The target is an HTH marR-type domain-containing protein from Actinomycetes.

Target sequence: MEVTALSTDEESAWRSYLRSHALLTRTLDAELRAEHGMTLLTYDALVQLSEAPGQAMYMRNLAAALLYSASGLTRIVDGLEKAGYAERRIDPANRRATLVTLTPEGMQALRAAWPTHVRGVRGHFARYLGDGEAPVLHRVLAAVAEDLETTPA

Starting minibinder sequence: SDEEKERKKLIKRLKYRLLYHLWIFEPFGGRASEEEAEELEEELEEIIEFYKKFEDSSDEEIEELAEELEERLNELSQGEVFKRLQRGLR

In silico complex, binder last:
Amino acid sequence: MEVTALSTDEESAWRSYLRSHALLTRTLDAELRAEHGMTLLTYDALVQLSEAPGQAMYMRNLAAALLYSASGLTRIVDGLEKAGYAERRIDPANRRATLVTLTPEGMQALRAAWPTHVRGVRGHFARYLGDGEAPVLHRVLAAVAEDLETTPA
Amino acid sequence: SDEEKERKKLIKRLKYRLLYHLWIFEPFGGRASEEEAEELEEELEEIIEFYKKFEDSSDEEIEELAEELEERLNELSQGEVFKRLQRGLR
Repeated sequence: MEVTALSTDEESAWRSYLRSHALLTRTLDAELRAEHGMTLLTYDALVQLSEAPGQAMYMRNLAAALLYSASGLTRIVDGLEKAGYAERRIDPANRRATLVTLTPEGMQALRAAWPTHVRGVRGHFARYLGDGEAPVLHRVLAAVAEDLETTPA
Repeated sequence: SDEEKERKKLIKRLKYRLLYHLWIFEPFGGRASEEEAEELEEELEEIIEFYKKFEDSSDEEIEELAEELEERLNELSQGEVFKRLQRGLR
């Protein structure tokens, strides 16, 4: 298959997506750090744990849910434990597996940080969506994510 | 004692799992229909009553009641309505 250039509109959309994603990530992270001493990665990890059955996940599943590299897996969980937000436990149903479980302190930290996070998303992202634009953006971005999640590397 | 500390730790953990479910309902309850919200409130009230039984239980009973309470909370969390509400965290 021969390579062809993106159209002008495709290039504009792609470059704007790349830049806005990077700036949004950096900005939301900075706001959580400033107001709660919490990284965006920590916030996302707390959400993942809170949503899981028993508020517990196998370490590998947590890393996968965060789209995080294997090299960072231990560091993620060590960080959560150091903060008091999660604990490692031996899974009673599978003694070879370690579960990462949300602590009361982790739940309280998530609850305290959520207003900062939602304000950031609303103020830096959602406010720019005009009538009818949110469903269109969702359809396109969801299609990309779904394809990539089911496509082998 | 170590046994009293472990009992308090277990009770606190499950208390905060219950509080999490109540907290999710508070800001996101509007994502559910009136009928769905009423059903969820009834389920939460039943779980709250069970939590009180668990919290006051004997040392001999507490682990069995804790397992049942965890099962009820997990079933609530796996429901389609509660999952819809949780998406508000993102």

Every structure and every shift in binding described here is predicted rather than measured.

If the starting binder acquires R13W/Y16A/L19E, which way does predicted binding move? Upward, and this mutant becomes the best design so far. In the binder's first helix, R13 sits near the target's like-charged R89, whereas W13 lies against target E87 and T101 through P104. A16 gives up the tyrosine's hydrogen bond to target Q108 but touches P104 and M107, and position 19 has little contact either way. Trading repulsion for broad packing plausibly helps, though no change is tested alone.

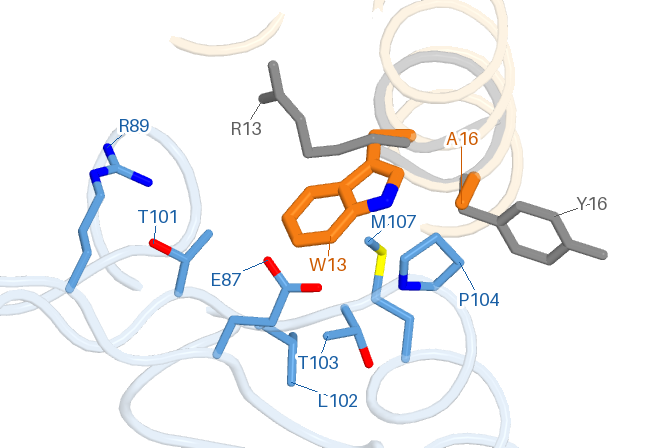
R13W and Y16A near target E87, R89, P104 and M107, with old side chains gray, new ones orange and target residues blue. Each close-up shows one of several predicted models, with close polar atoms joined by dashes; only those that persist from model to model count as bonds in the text.

What is the predicted binding outcome of R90L? A reduction, so R90 stays. Either residue at the binder's tip touches target V47 and hydrogen-bonds through its backbone to H117. Leucine adds contact with target D44, but a positive charge probably suits this acidic neighborhood better.

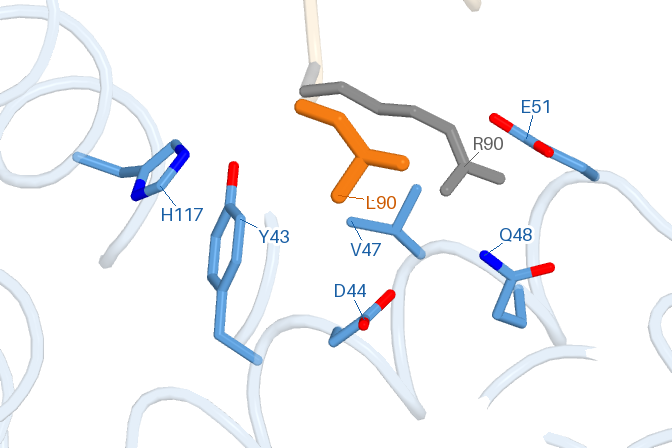
R90L beside target D44, V47, E51 and H117.

Does Y20K/E26R/L89R sort as a stronger, weaker or unchanged binder in the predictions? Much weaker, and it is dropped. Binder Y20 and L89 ordinarily cover target S50, M107, V47 and W114, while E26 only grazes target R111. The mutant cannot be placed reliably on the target. Putting charges against a largely nonpolar surface is a likely cause.

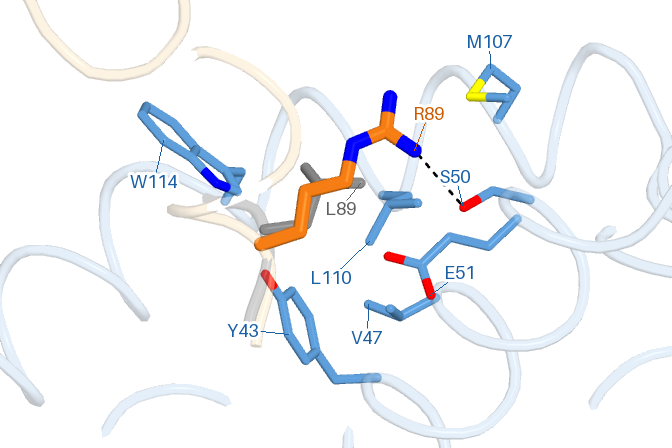
L89R with target Y43, V47, L110 and W114.

Is L89M predicted to bind better than, worse than or the same as the best design so far? Worse, so L89 remains. In the fourth helix, methionine keeps the backbone hydrogen bond to target Y43 and the contact with W114, but trades V47 for L110. Some packing elsewhere also disappears. The flexible chain may seat this end of the binder less well than leucine does.

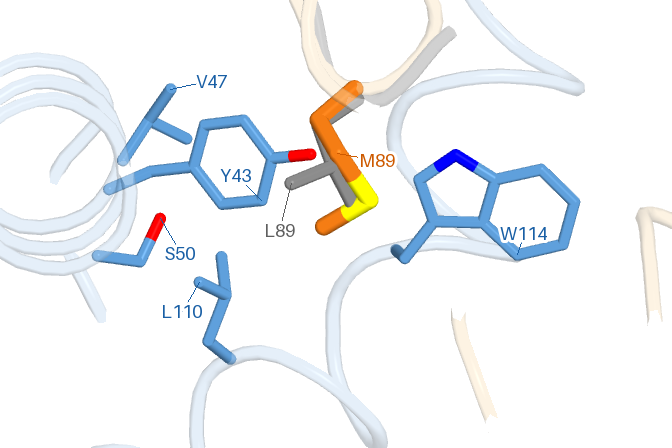
L89M among target Y43, V47, L110 and W114.

Could H21S cost the binder some of its modelled grip? No, the predicted grip tightens, and S21 is carried forward. H21, in the first helix, only brushes target Q55, and serine makes no lasting contact. Binder Y20 gains contact with target L110, but it also does so in L89M, so the contacts leave the gain unexplained.

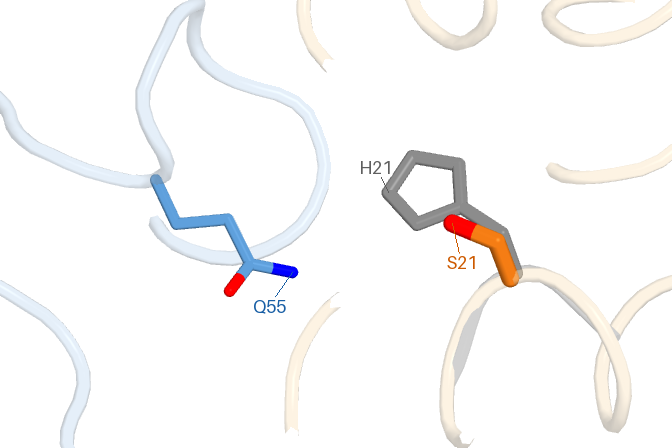
H21S near target Q55.

How should Q86M rank against the best design so far in predicted binding? Far below it, so Q86 stays. This fourth-helix glutamine hydrogen-bonds to both the backbone and side chain of target S50 and rests against E51. Methionine touches both residues but forms neither bond, suggesting that the polar amide is what matters.

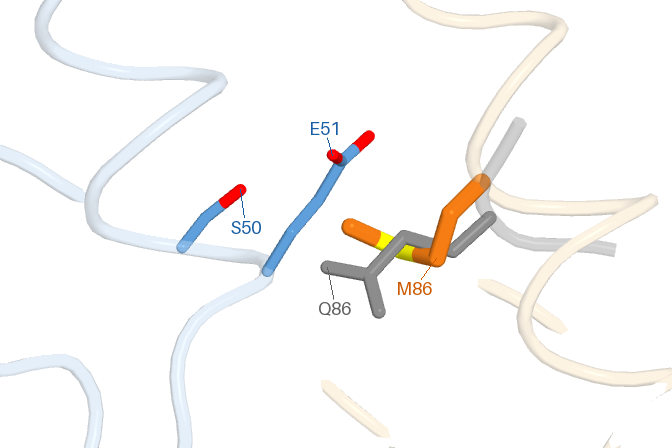
Q86M beside target S50 and E51.

Suppose the best design so far takes on K9R/W13R/Q86M: where does predicted binding go? Sharply downward, and nothing is kept. Binder R9 preserves the salt bridge to target E87 but approaches the positive R89. Binder R13 exchanges much of tryptophan's packing for hydrogen bonds to the target backbone at G54, Q55 and L102. M86 again loses the bonds to target S50, and since that change is costly alone, the arginines' share is unclear.

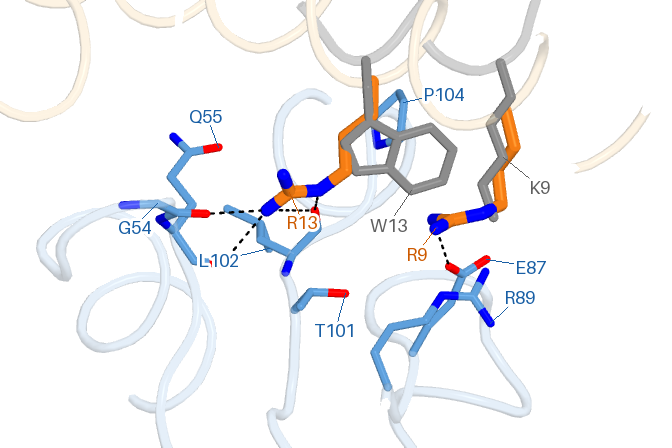
W13R and K9R with target G54, Q55, E87, R89, L102 and P104.

What does L89I do to computed binding? It brings a large reduction, and leucine is retained. Isoleucine keeps the contacts with target Y43, V47 and W114 and adds L110. Elsewhere, however, binder Q86 loses its bond to the target's S50 backbone, and binder R17 and Q78 leave target G54 and P53. Branching nearer the backbone may nudge the binder out of position.

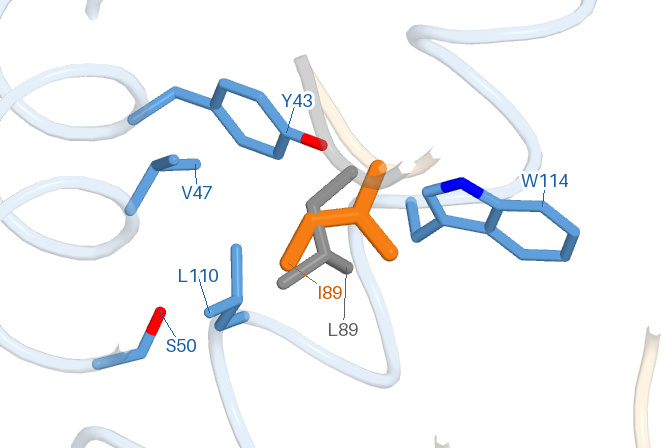
L89I among target Y43, V47, L110 and W114.

Which prediction fits Y20F/P27Q/E75K: stronger binder, weaker binder or no change? Stronger binder, and all three changes join the best design so far. F20 loses the hydroxyl's bond to target S50 but still lies against S50, M107 and L110, and now reaches R111. Q27 touches target W114 as proline does, while position 75, in the third helix, has no stable contact before or after. Phenylalanine may suit its mostly nonpolar patch, but the credit cannot be divided.

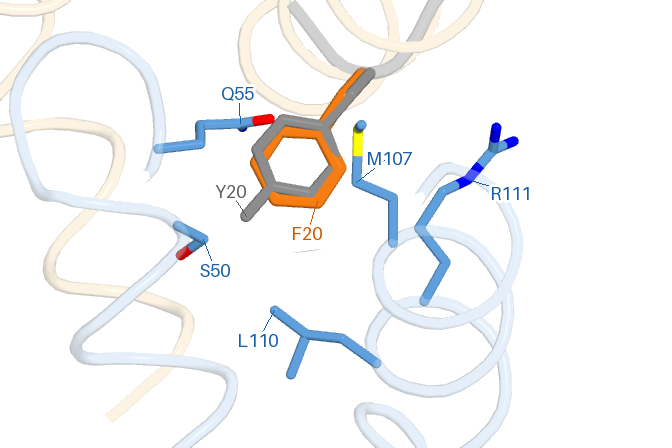
Y20F with target S50, M107, L110 and R111.

Is modelled binding better, worse or the same with K9G/F20Y/R90Y? Far worse, so the mutant is set aside. No dependable bound arrangement emerges. The changes remove the charges that pair binder K9 with target E87 and binder R90 with target E51, and glycine may also loosen the first helix. Since earlier designs accommodate Y20, the other two changes are the likelier causes.

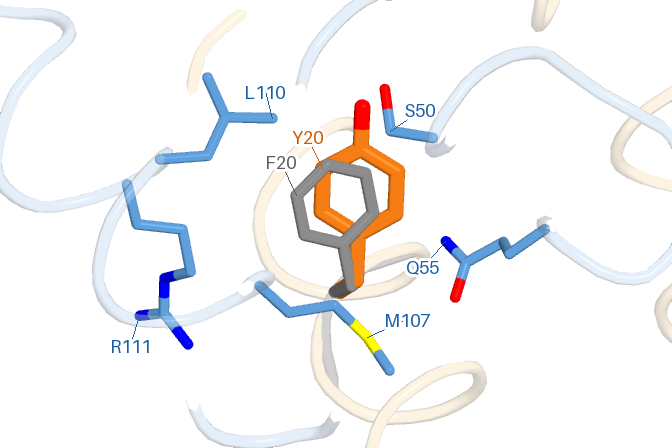
F20Y, with the mutant laid onto the earlier design's pose, near target S50, M107, L110 and R111.

Might A16Y/K75E/Q86M loosen the binder's predicted hold? Yes, the modelled hold loosens, and the changes are discarded. Y16 adds target Q108 to alanine's contacts with P104 and M107, and position 75 still has no steady partner. M86 once more lacks the hydrogen bonds to target S50, making it the main suspect, although the drop is milder than with Q86M alone.

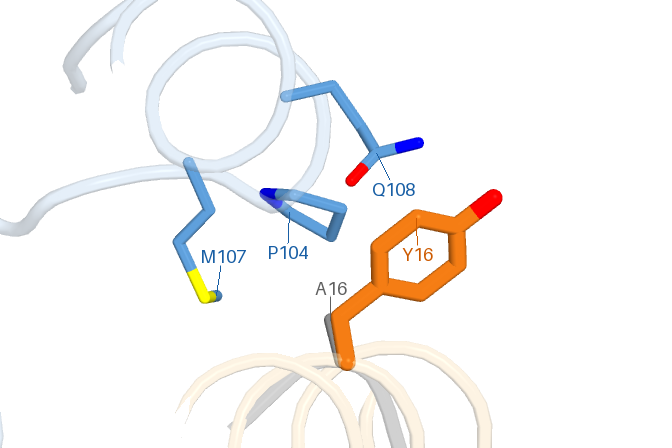
A16Y beside target P104, M107 and Q108.

Where does W13F/Q78T/L89V rank in computed binding? Far below the best design so far, which stands. F13 keeps only target P104 from tryptophan's broad footprint, and V89 scarcely reaches the target. T78 touches target S50 and E51 but loses glutamine's bond to the E51 backbone and its contact with P53. Binder Q86 also loses its contacts. The smaller side chains probably underfill several sites at once.

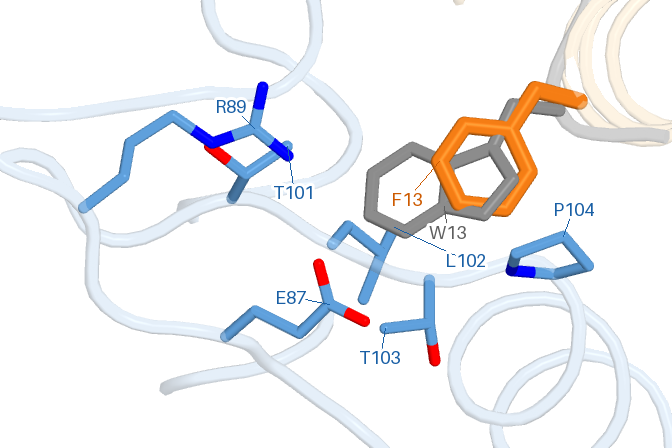
W13F with target E87, T101, L102, T103 and P104.

If the binder picks up K12R, in which direction is binding expected to move? Probably nowhere: the prediction stays about flat, and K12 is kept. Both residues reach from the first helix to rest on target P104 and form a salt bridge with E105, so either long, positive side chain seems to serve.

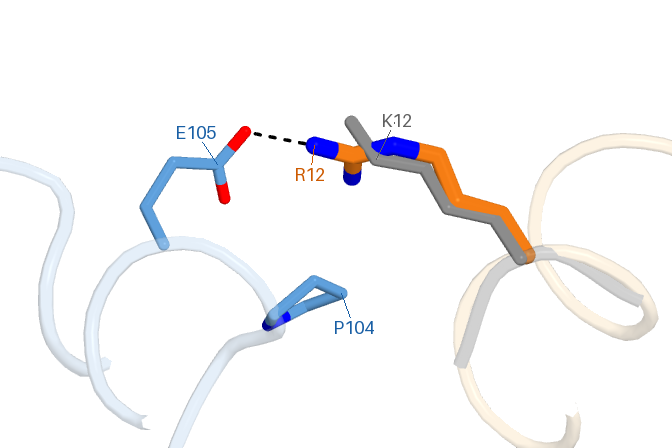
K12R beside target P104 and E105.

What binding outcome is predicted for E19K/Q27W/L89F? A reduction, so none of these changes carries forward. Position 19 goes from grazing target R111 to no stable contact, and W27 touches target W114 just as glutamine does. F89 keeps leucine's contacts and adds target L110, while binder F20 loses target R111. The larger rings may crowd this region, though their effects are not separated.

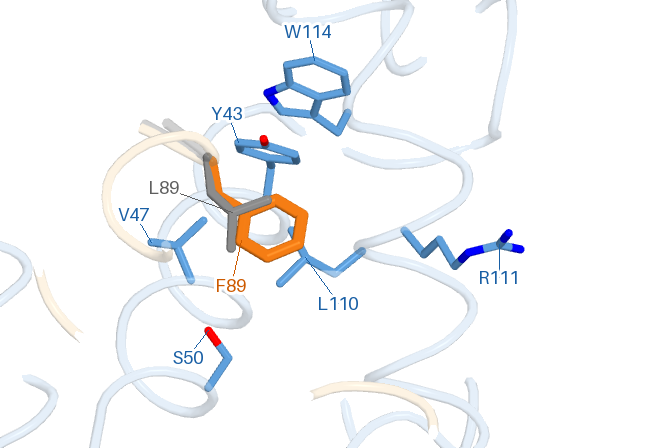
L89F among target Y43, V47, L110, R111 and W114.

Should Q78F be classed as a stronger, weaker or unchanged binder in the predictions? Much weaker, and Q78 stays. From the third helix, glutamine hydrogen-bonds to the backbone of target E51 and touches P53. With phenylalanine, no trustworthy complex is predicted. The ring cannot make that bond and may be too bulky for the space.

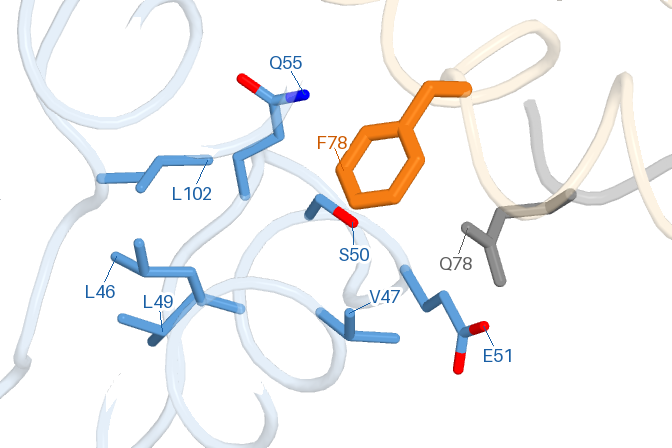
Q78F, with the mutant laid onto the earlier design's pose, near target V47, S50, E51 and Q55.

The best design overall carries R13W/Y16A/L19E/Y20F/H21S/P27Q/E75K. It is predicted to bind far better than the starting design, with a confidently modelled interface.

Its sequence: SDEEKERKKLIKWLKARLEFSLWIFEQFGGRASEEEAEELEEELEEIIEFYKKFEDSSDEEIEELAEELEERLNKLSQGEVFKRLQRGLR

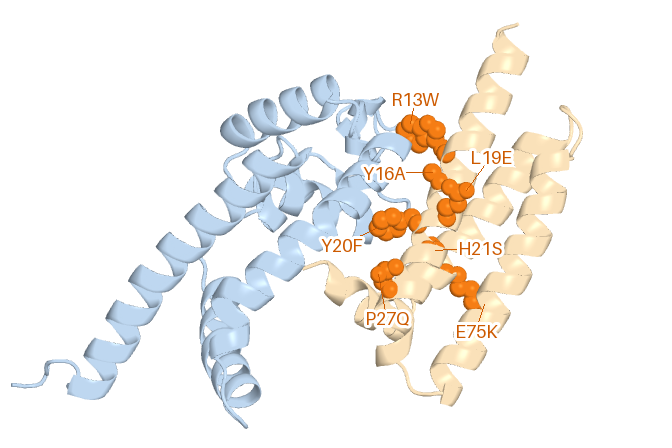
The whole final complex, with the target pale blue, the binder pale orange and side chains that differ from the start as orange spheres.

Against this target, the predictions favor a first helix that combines aromatic packing with positive charges. Binder W13 covers target E87 and T101 through P104, F20 meets target M107 and L110, and a small A16 sits between them, though each arrives alongside other changes. Binder K9 and either lysine or arginine at 12 pair with target E87 and E105. Binder W23, Q27 and F28 gather around target W114, and serine is preferred to histidine at binder position 21.

Toward the binder's other end, the predictions favor glutamines at 78 and 86 for hydrogen bonds to target E51 and S50, leucine at 89 against target V47 and W114, and arginine at 90 near target E51. They disfavor nonpolar replacements at binder positions 78, 86 and 90, and even close substitutes for L89, such as isoleucine or methionine. With less certainty, they also argue against charges at binder positions 20 and 89 and against a smaller ring at 13.